Nanobody substitutions against an Alternaria EthD domain-containing protein

The target is an EthD domain-containing protein from Alternaria.

Target sequence: MPGATAIVLYPRKEGSTFDKEYYLKTHMPLAMKHWGPHGLKSYAVSELSADGPYSISSVMEFDSQEAVGKAMQDPGTKEIMDDVKNFTNSEPILVHGNIIGTS

Starting nanobody, numbered sequentially rather than by an antibody scheme: QLQLVESGGGLVQAGGSLRLSCTASGSTWVMGWFRQGPGKEREFVASIGVEGGDTYYVDSVKGRFTISRDNAKNTLYLQMNSLKSEDTAVYYCAAISSTNGRLRFHWGKGTRVTVSS

In silico complex, binder last:
Amino acid sequence: MPGATAIVLYPRKEGSTFDKEYYLKTHMPLAMKHWGPHGLKSYAVSELSADGPYSISSVMEFDSQEAVGKAMQDPGTKEIMDDVKNFTNSEPILVHGNIIGTS
Amino acid sequence: QLQLVESGGGLVQAGGSLRLSCTASGSTWVMGWFRQGPGKEREFVASIGVEGGDTYYVDSVKGRFTISRDNAKNTLYLQMNSLKSEDTAVYYCAAISSTNGRLRFHWGKGTRVTVSS
């Protein structure tokens, strides 16, 4: 069954910084800890090409849009959001939607 | 900018009840309540999803507090029954808005609840 995608994008601006090691070793496992029980299945983190408007993306696959909503309700979501300052001074953009096709 | 305005706080005797309200200036997706007691960090109290079906509560308030929402009025409620002195705190409304698929977190300024013995 198709699920949902949640995508976090970190804008690239002069003076922005991003601690990739912390993100991969601490932040993303923290997200999986709290959101895995609500249907976060997997994630992929990309370092985006330098000529684009975003530096880092995280593409997360959830069981459904309903699962994304339940994850956002989790008490640990505040902890995840509060952790952003520990790896970046960039304000993330989070978008989400239903998966309407796969190959 | 989405704004959240809490009301309904006050002084109440232990065993009593209060109903908190939080009015949002626009549509919200997920809403919830947090509280900060004297000398403590802000802690989660309850949350509710967009359609009002799924709710979560911290264990210490289960059976005593009820979270609800009225989407037509953009208003979140917390019915607090059987209040205890340890429920004394500033209560903060929290919300997640969804605009063009983008999620943003918002906090209210808080409303004070004091439970006296």

All structures and outcomes here are computed predictions, not laboratory measurements.

What happens when the starting nanobody takes V30F and D54E? Computed binding goes down sharply. Binder V30 rests against target M72 and Q73, while binder D54 forms a salt bridge with target K70 and a backbone hydrogen bond to Q73. The candidate cannot be placed reliably. Larger side chains may crowd this helix, but neither substitution can be blamed alone.

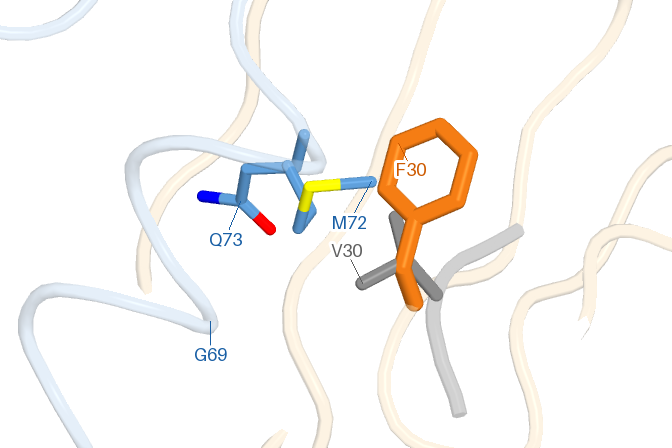
V30F is shown with the old side chain in gray, the new one in orange, and target G69, M72 and Q73 in blue. Throughout, dashed lines are the polar contacts of just the one model drawn; some don't hold up in repeat predictions, and the text doesn't count them.

How does W29R compare with the start, still the running best? The predicted effect is strongly negative. Binder W29 covers target V68, G69, M72 and H96, and with arginine no dependable pose emerges. A flexible, charged side chain is probably a poor replacement for a broad ring on this largely nonpolar patch.

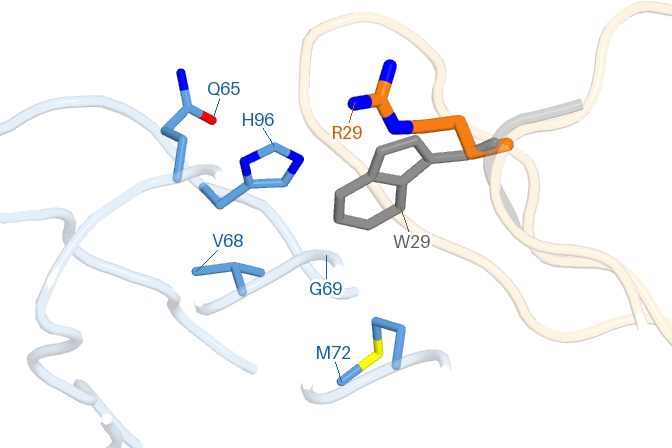
W29R is shown with target Q65, V68, G69, M72 and H96.

What do D54S and F105Y do together? Computed binding is essentially unchanged, so neither is kept. Binder S54 gives up the salt bridge to target K70, but escapes the like charge of target E66 and adds a hydrogen bond to Q73. Binder F105 touches target T77 and M81, whereas tyrosine retains only M81. Gains and losses may cancel.

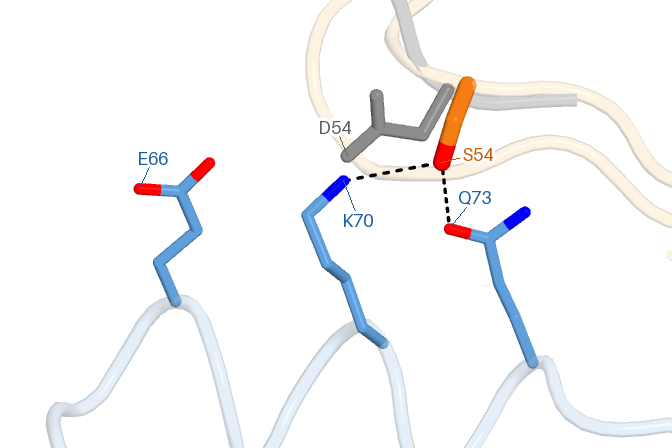
D54S appears beside target E66, K70 and Q73.

What follows from S47A? Computed binding goes down steeply. Binder S47 hydrogen-bonds to the backbone of target Q73, and alanine lacks the hydroxyl to do so. The candidate has no reliable placement, which suggests that this small polar contact helps position the nanobody.

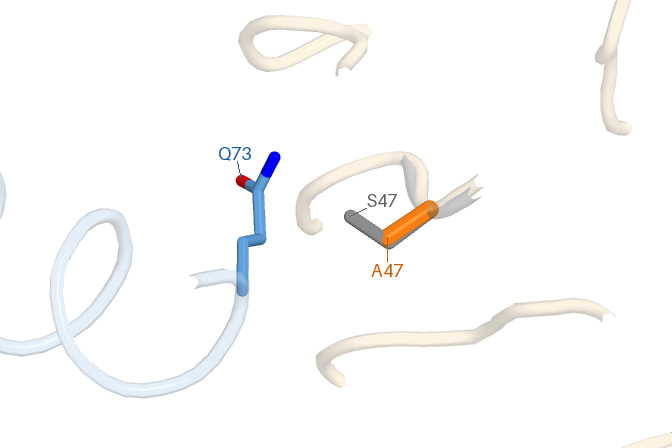
S47A is overlaid on the running best's pose beside target Q73.

How does a candidate with W29Q and G101I fare? The predicted effect is large and negative, leaving the pose uncertain. Glutamine removes the binder ring lying over target V68, G69, M72 and H96, while isoleucine adds branched bulk where binder G101 only grazes target L94 and V95. Lost packing, crowding or both could be responsible.

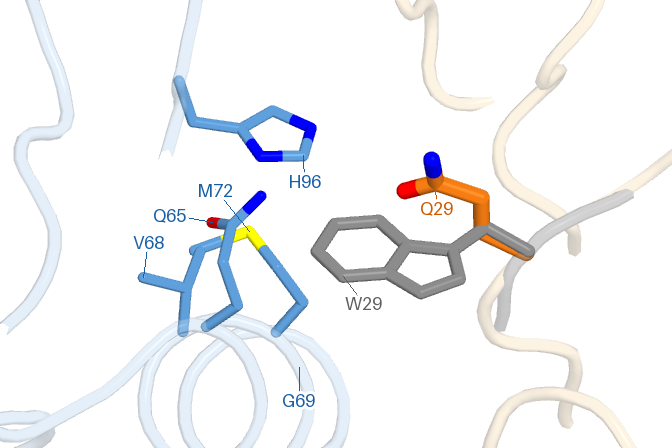
W29Q is overlaid on the running best's pose near target Q65, V68, G69, M72 and H96.

Which way do G49Y and D54G move the prediction? Computed binding goes down. Binder G49 and D54 both make backbone hydrogen bonds to target Q73, and D54 also pairs with target K70. The new contacts cannot be read with confidence. A bulky ring at 49 or extra flexibility at 54 might disturb the binder's fit around that glutamine.

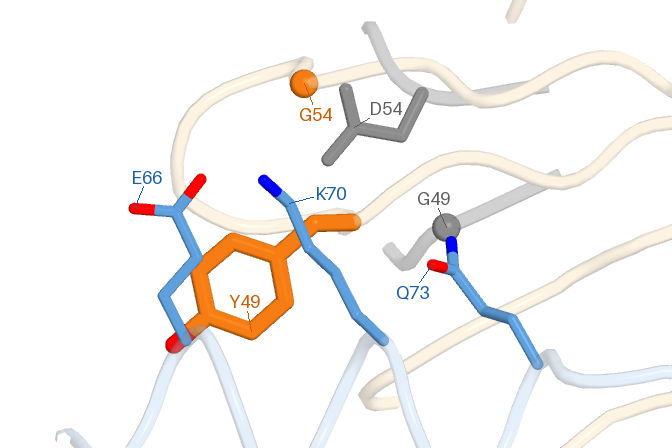
G49Y and D54G are shown with target E66, K70 and Q73.

What about W29S with I48E? The predicted effect is negative, and no trustworthy pose results. Serine is probably too small to cover target V68, G69, M72 and H96 as binder W29 does. Binder I48 only brushes target Q73, so a charge there might instead unsettle the nanobody's own packing.

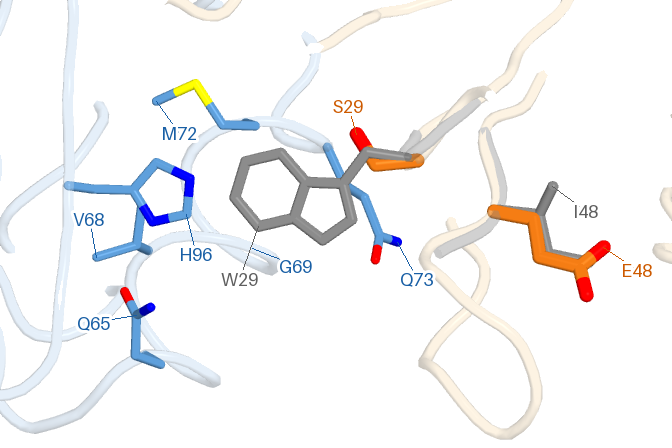
W29S and I48E are overlaid on the running best's pose near target V68, M72, Q73 and H96.

What does pairing D54S with S98F do? Computed binding goes up greatly, and this candidate becomes the running best. Binder S54 again trades its charged interactions with target E66 and K70 for an added hydrogen bond to Q73. Binder S98 has no steady contact, but phenylalanine lies against target L94 and H96.

Nearby, binder W29 reaches target L94, binder F105 reaches target K78, and the backbone hydrogen bond to target L94 passes from binder L103 to G101. Binder I96 loses target M72, and binder L103 loses target H96. The earlier neutral result involving D54S points toward the new ring as the main contributor, though S98F is not tested alone.

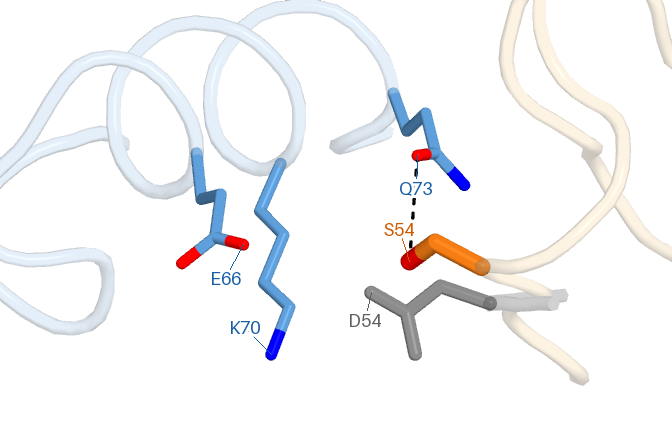
D54S is drawn with target E66, K70 and Q73.

How does this running best respond to S47G and R104L? Computed binding goes down a long way, with no dependable pose. Glycine cannot supply the hydroxyl that binder S47 offers the backbone of target Q73, and leucine cannot replace the salt bridge from binder R104 to target E91. The first loss echoes S47A, but either could matter.

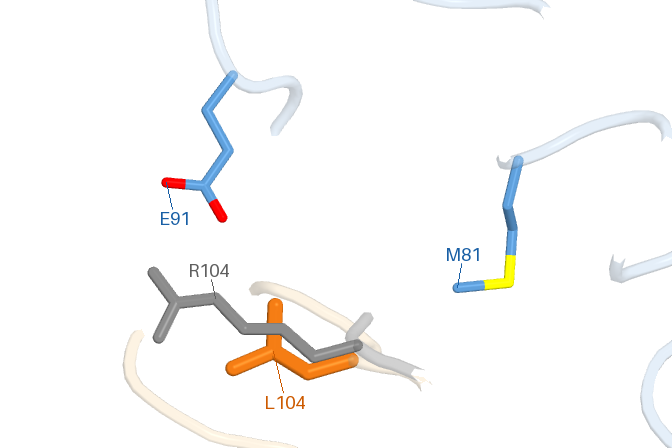
R104L is overlaid on the running best's pose near target M81 and E91.

What is the result of W29Y with G101I? The predicted effect is heavily negative. Binder W29 now contacts target V68, M72, L94 and H96, and binder G101 pairs backbone to backbone with target L94. The candidate's placement is uncertain. Tyrosine may cover too little of the patch, or isoleucine may hinder the backbone pairing.

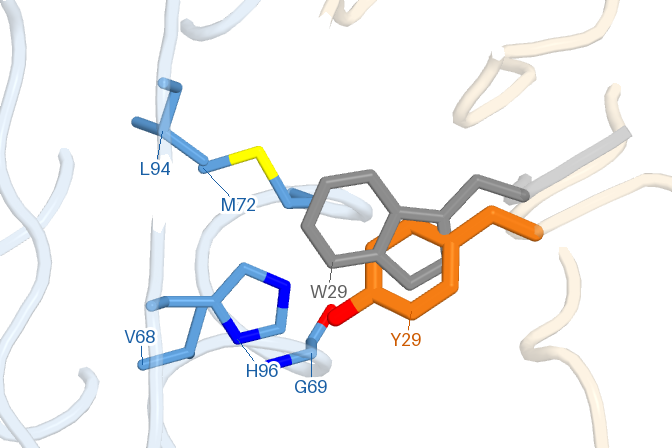
W29Y appears among target V68, G69, M72, L94 and H96.

Where do G49S and R102Y take the design? Computed binding goes down, so both are left behind. Binder position 49 skims target Q73 before and after, and binder Y102 lies against target E91 and I93 as arginine does. These contacts do not explain the decline, although losing a positive charge near the glutamate could contribute.

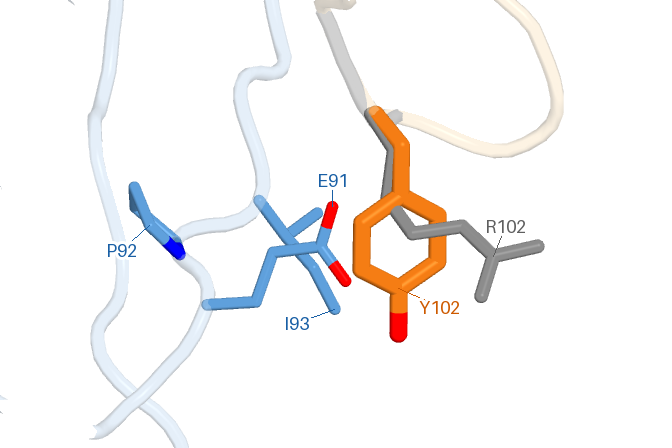
R102Y is shown beside target E91, P92 and I93.

What does Y56D do on its own? Its predicted effect is strongly negative. Binder Y56 sits against target H38, D74 and P75, whereas the aspartate candidate has no reliable pose. The substitution probably sacrifices ring packing, and it may also bring a repelling negative charge near target D74.

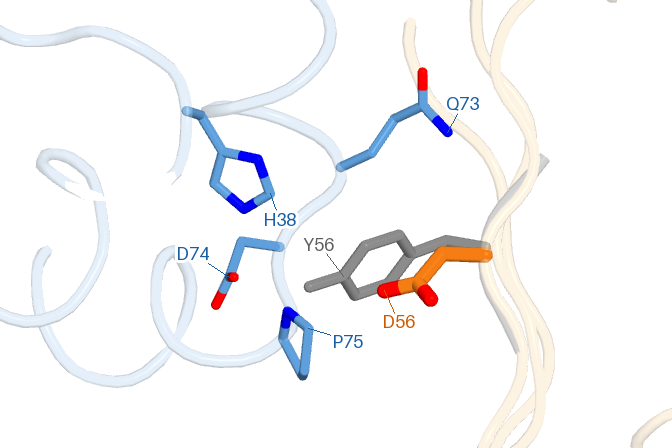
Y56D is overlaid on the running best's pose with target H38, Q73, D74 and P75.

How do T99V and G101S affect the design? The predicted effect is positive, and both join the running best. Binder S101 preserves glycine's backbone pairing with target L94 and adds another hydrogen bond to that residue's backbone, plausibly steadying the loop along the strand. Binder position 99 has no steady target contact either way, but an indirect contribution from valine remains possible.

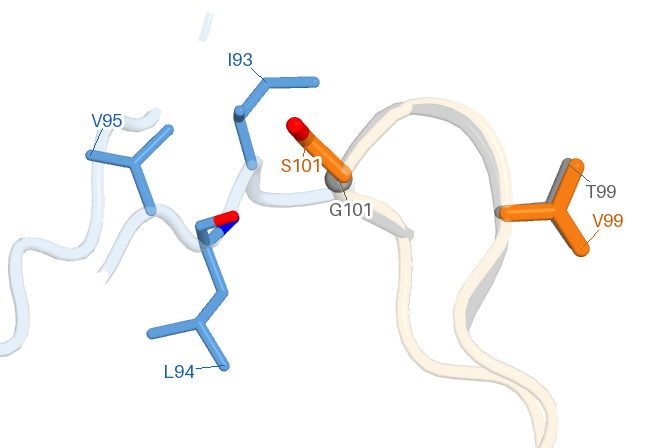
G101S and T99V are drawn with target I93, L94 and V95.

What happens with G49N? Computed binding goes up, and the substitution is carried forward. Binder G49 only grazes target Q73, and asparagine just brushes G69 and Q73. Elsewhere, binder S54 regains a hydrogen bond to target Q73, and binder L103 now meets target M72. The benefit may therefore come indirectly, through a small adjustment of the interface.

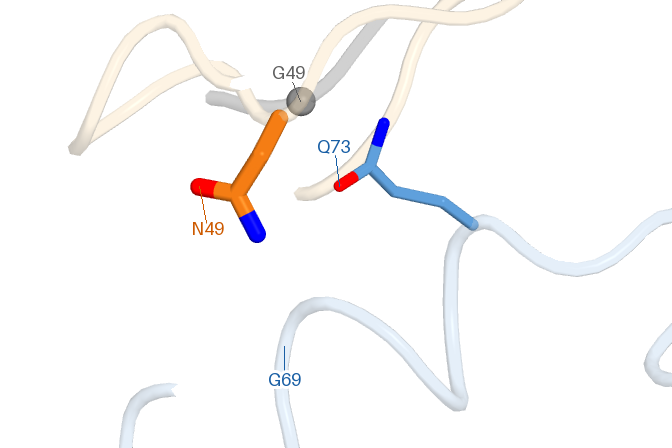
G49N appears beside target G69 and Q73.

How do Y56V and R102H compare with the running best? The predicted effect is large and negative. Binder Y56 rests on target P75, while valine touches Q73 instead. Binder H102 stays against target E91 and I93 and gains a hydrogen bond to the backbone of P92, but loses arginine's salt bridge to E91. The new contacts apparently fail to make up for the lost ones.

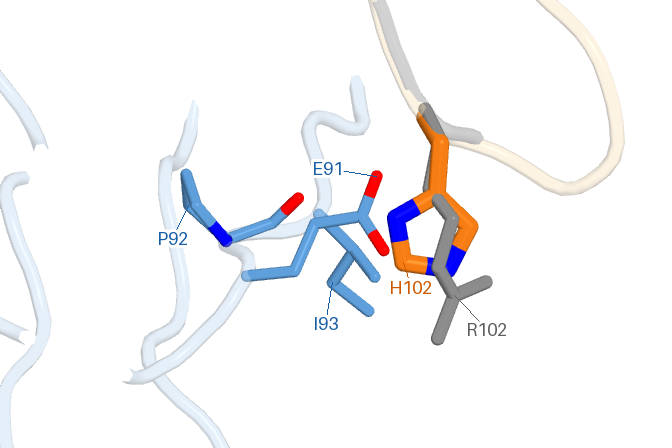
R102H is drawn with target E91, P92 and I93.

What comes of L103D with F105D? Computed binding goes down sharply, and the candidate cannot be placed with confidence. Binder L103 nestles against target M72, M81 and L94, and binder F105 lies along target K78. Burying aspartates near those nonpolar side chains is probably costly, even with a lysine close by.

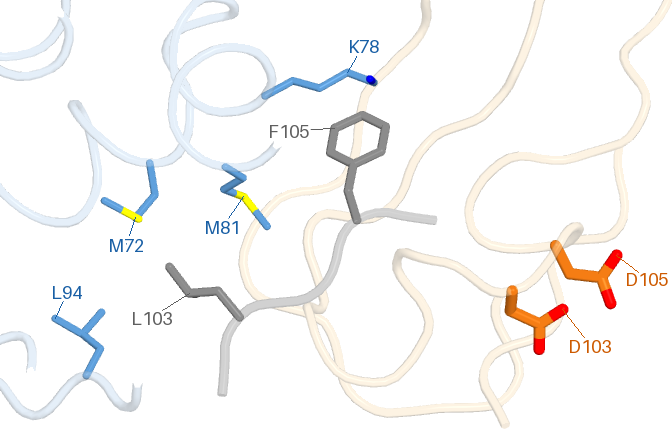
L103D and F105D are overlaid on the running best's pose with target M72, K78, M81 and L94.

What is the effect of S54R and R104Y? Computed binding goes down steeply, and neither is kept. Binder S54 hydrogen-bonds to target Q73, and binder R104 pairs with target E91; the replacements yield no dependable pose. Arginine at 54 may be too large or be repelled by target K70, while tyrosine at 104 cannot form the salt bridge.

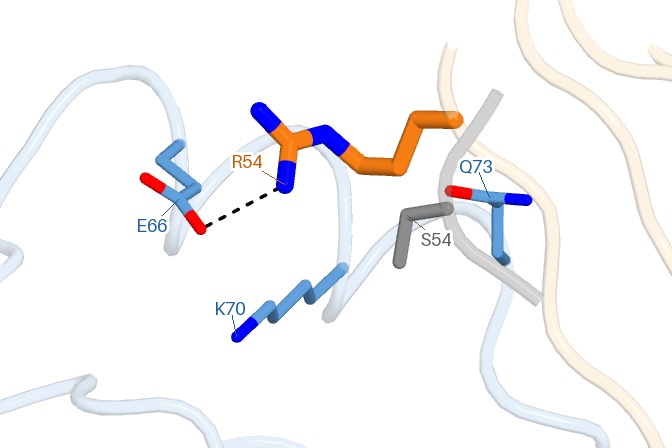
S54R is shown near target E66, K70 and Q73.

The best design overall carries G49N, D54S, S98F, T99V and G101S. Its computed binding is far above that of the start, and its interface is predicted with confidence.

Final sequence: QLQLVESGGGLVQAGGSLRLSCTASGSTWVMGWFRQGPGKEREFVASINVEGGSTYYVDSVKGRFTISRDNAKNTLYLQMNSLKSEDTAVYYCAAISFVNSRLRFHWGKGTRVTVSS

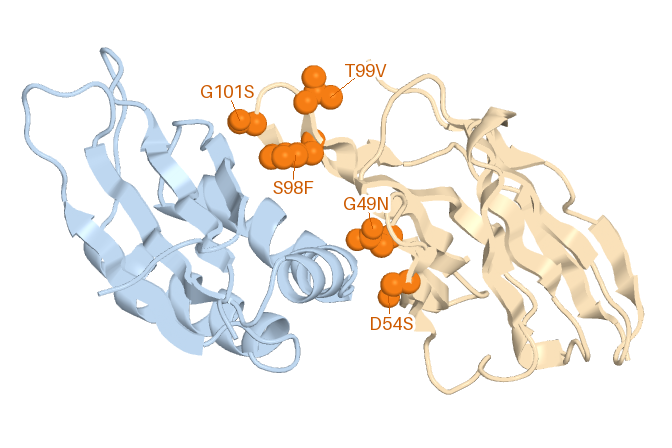
The whole final complex shows the target in pale blue and the binder in pale orange, with side chains that differ from the start as orange spheres.

Against this target, the predictions favor nonpolar cover over target V68, M72, M81, L94 and H96, supplied by the binder's aromatic W29 and F98 and aliphatic V30, I96 and L103. Binder rings also line the neighboring surface, with F44 and Y56 on target P75, and F105 and W107 on target K78.

They also favor compact polar side chains on the binder: S47 and S54 to hydrogen-bond with target Q73, N49 beside them, and S101 along the backbone of target L94. Binder R102 and R104 provide positive charge for target E91.

The clearest things to avoid, each predicted to be very damaging alone, are arginine in place of binder W29, loss of the hydroxyl at 47, and aspartate in place of Y56. With less certainty, because the substitutions come in pairs, the predictions also disfavor bulky side chains at binder positions 30, 49, 54 and 101, acids at 103 and 105, and removal of the arginine at 102 or 104.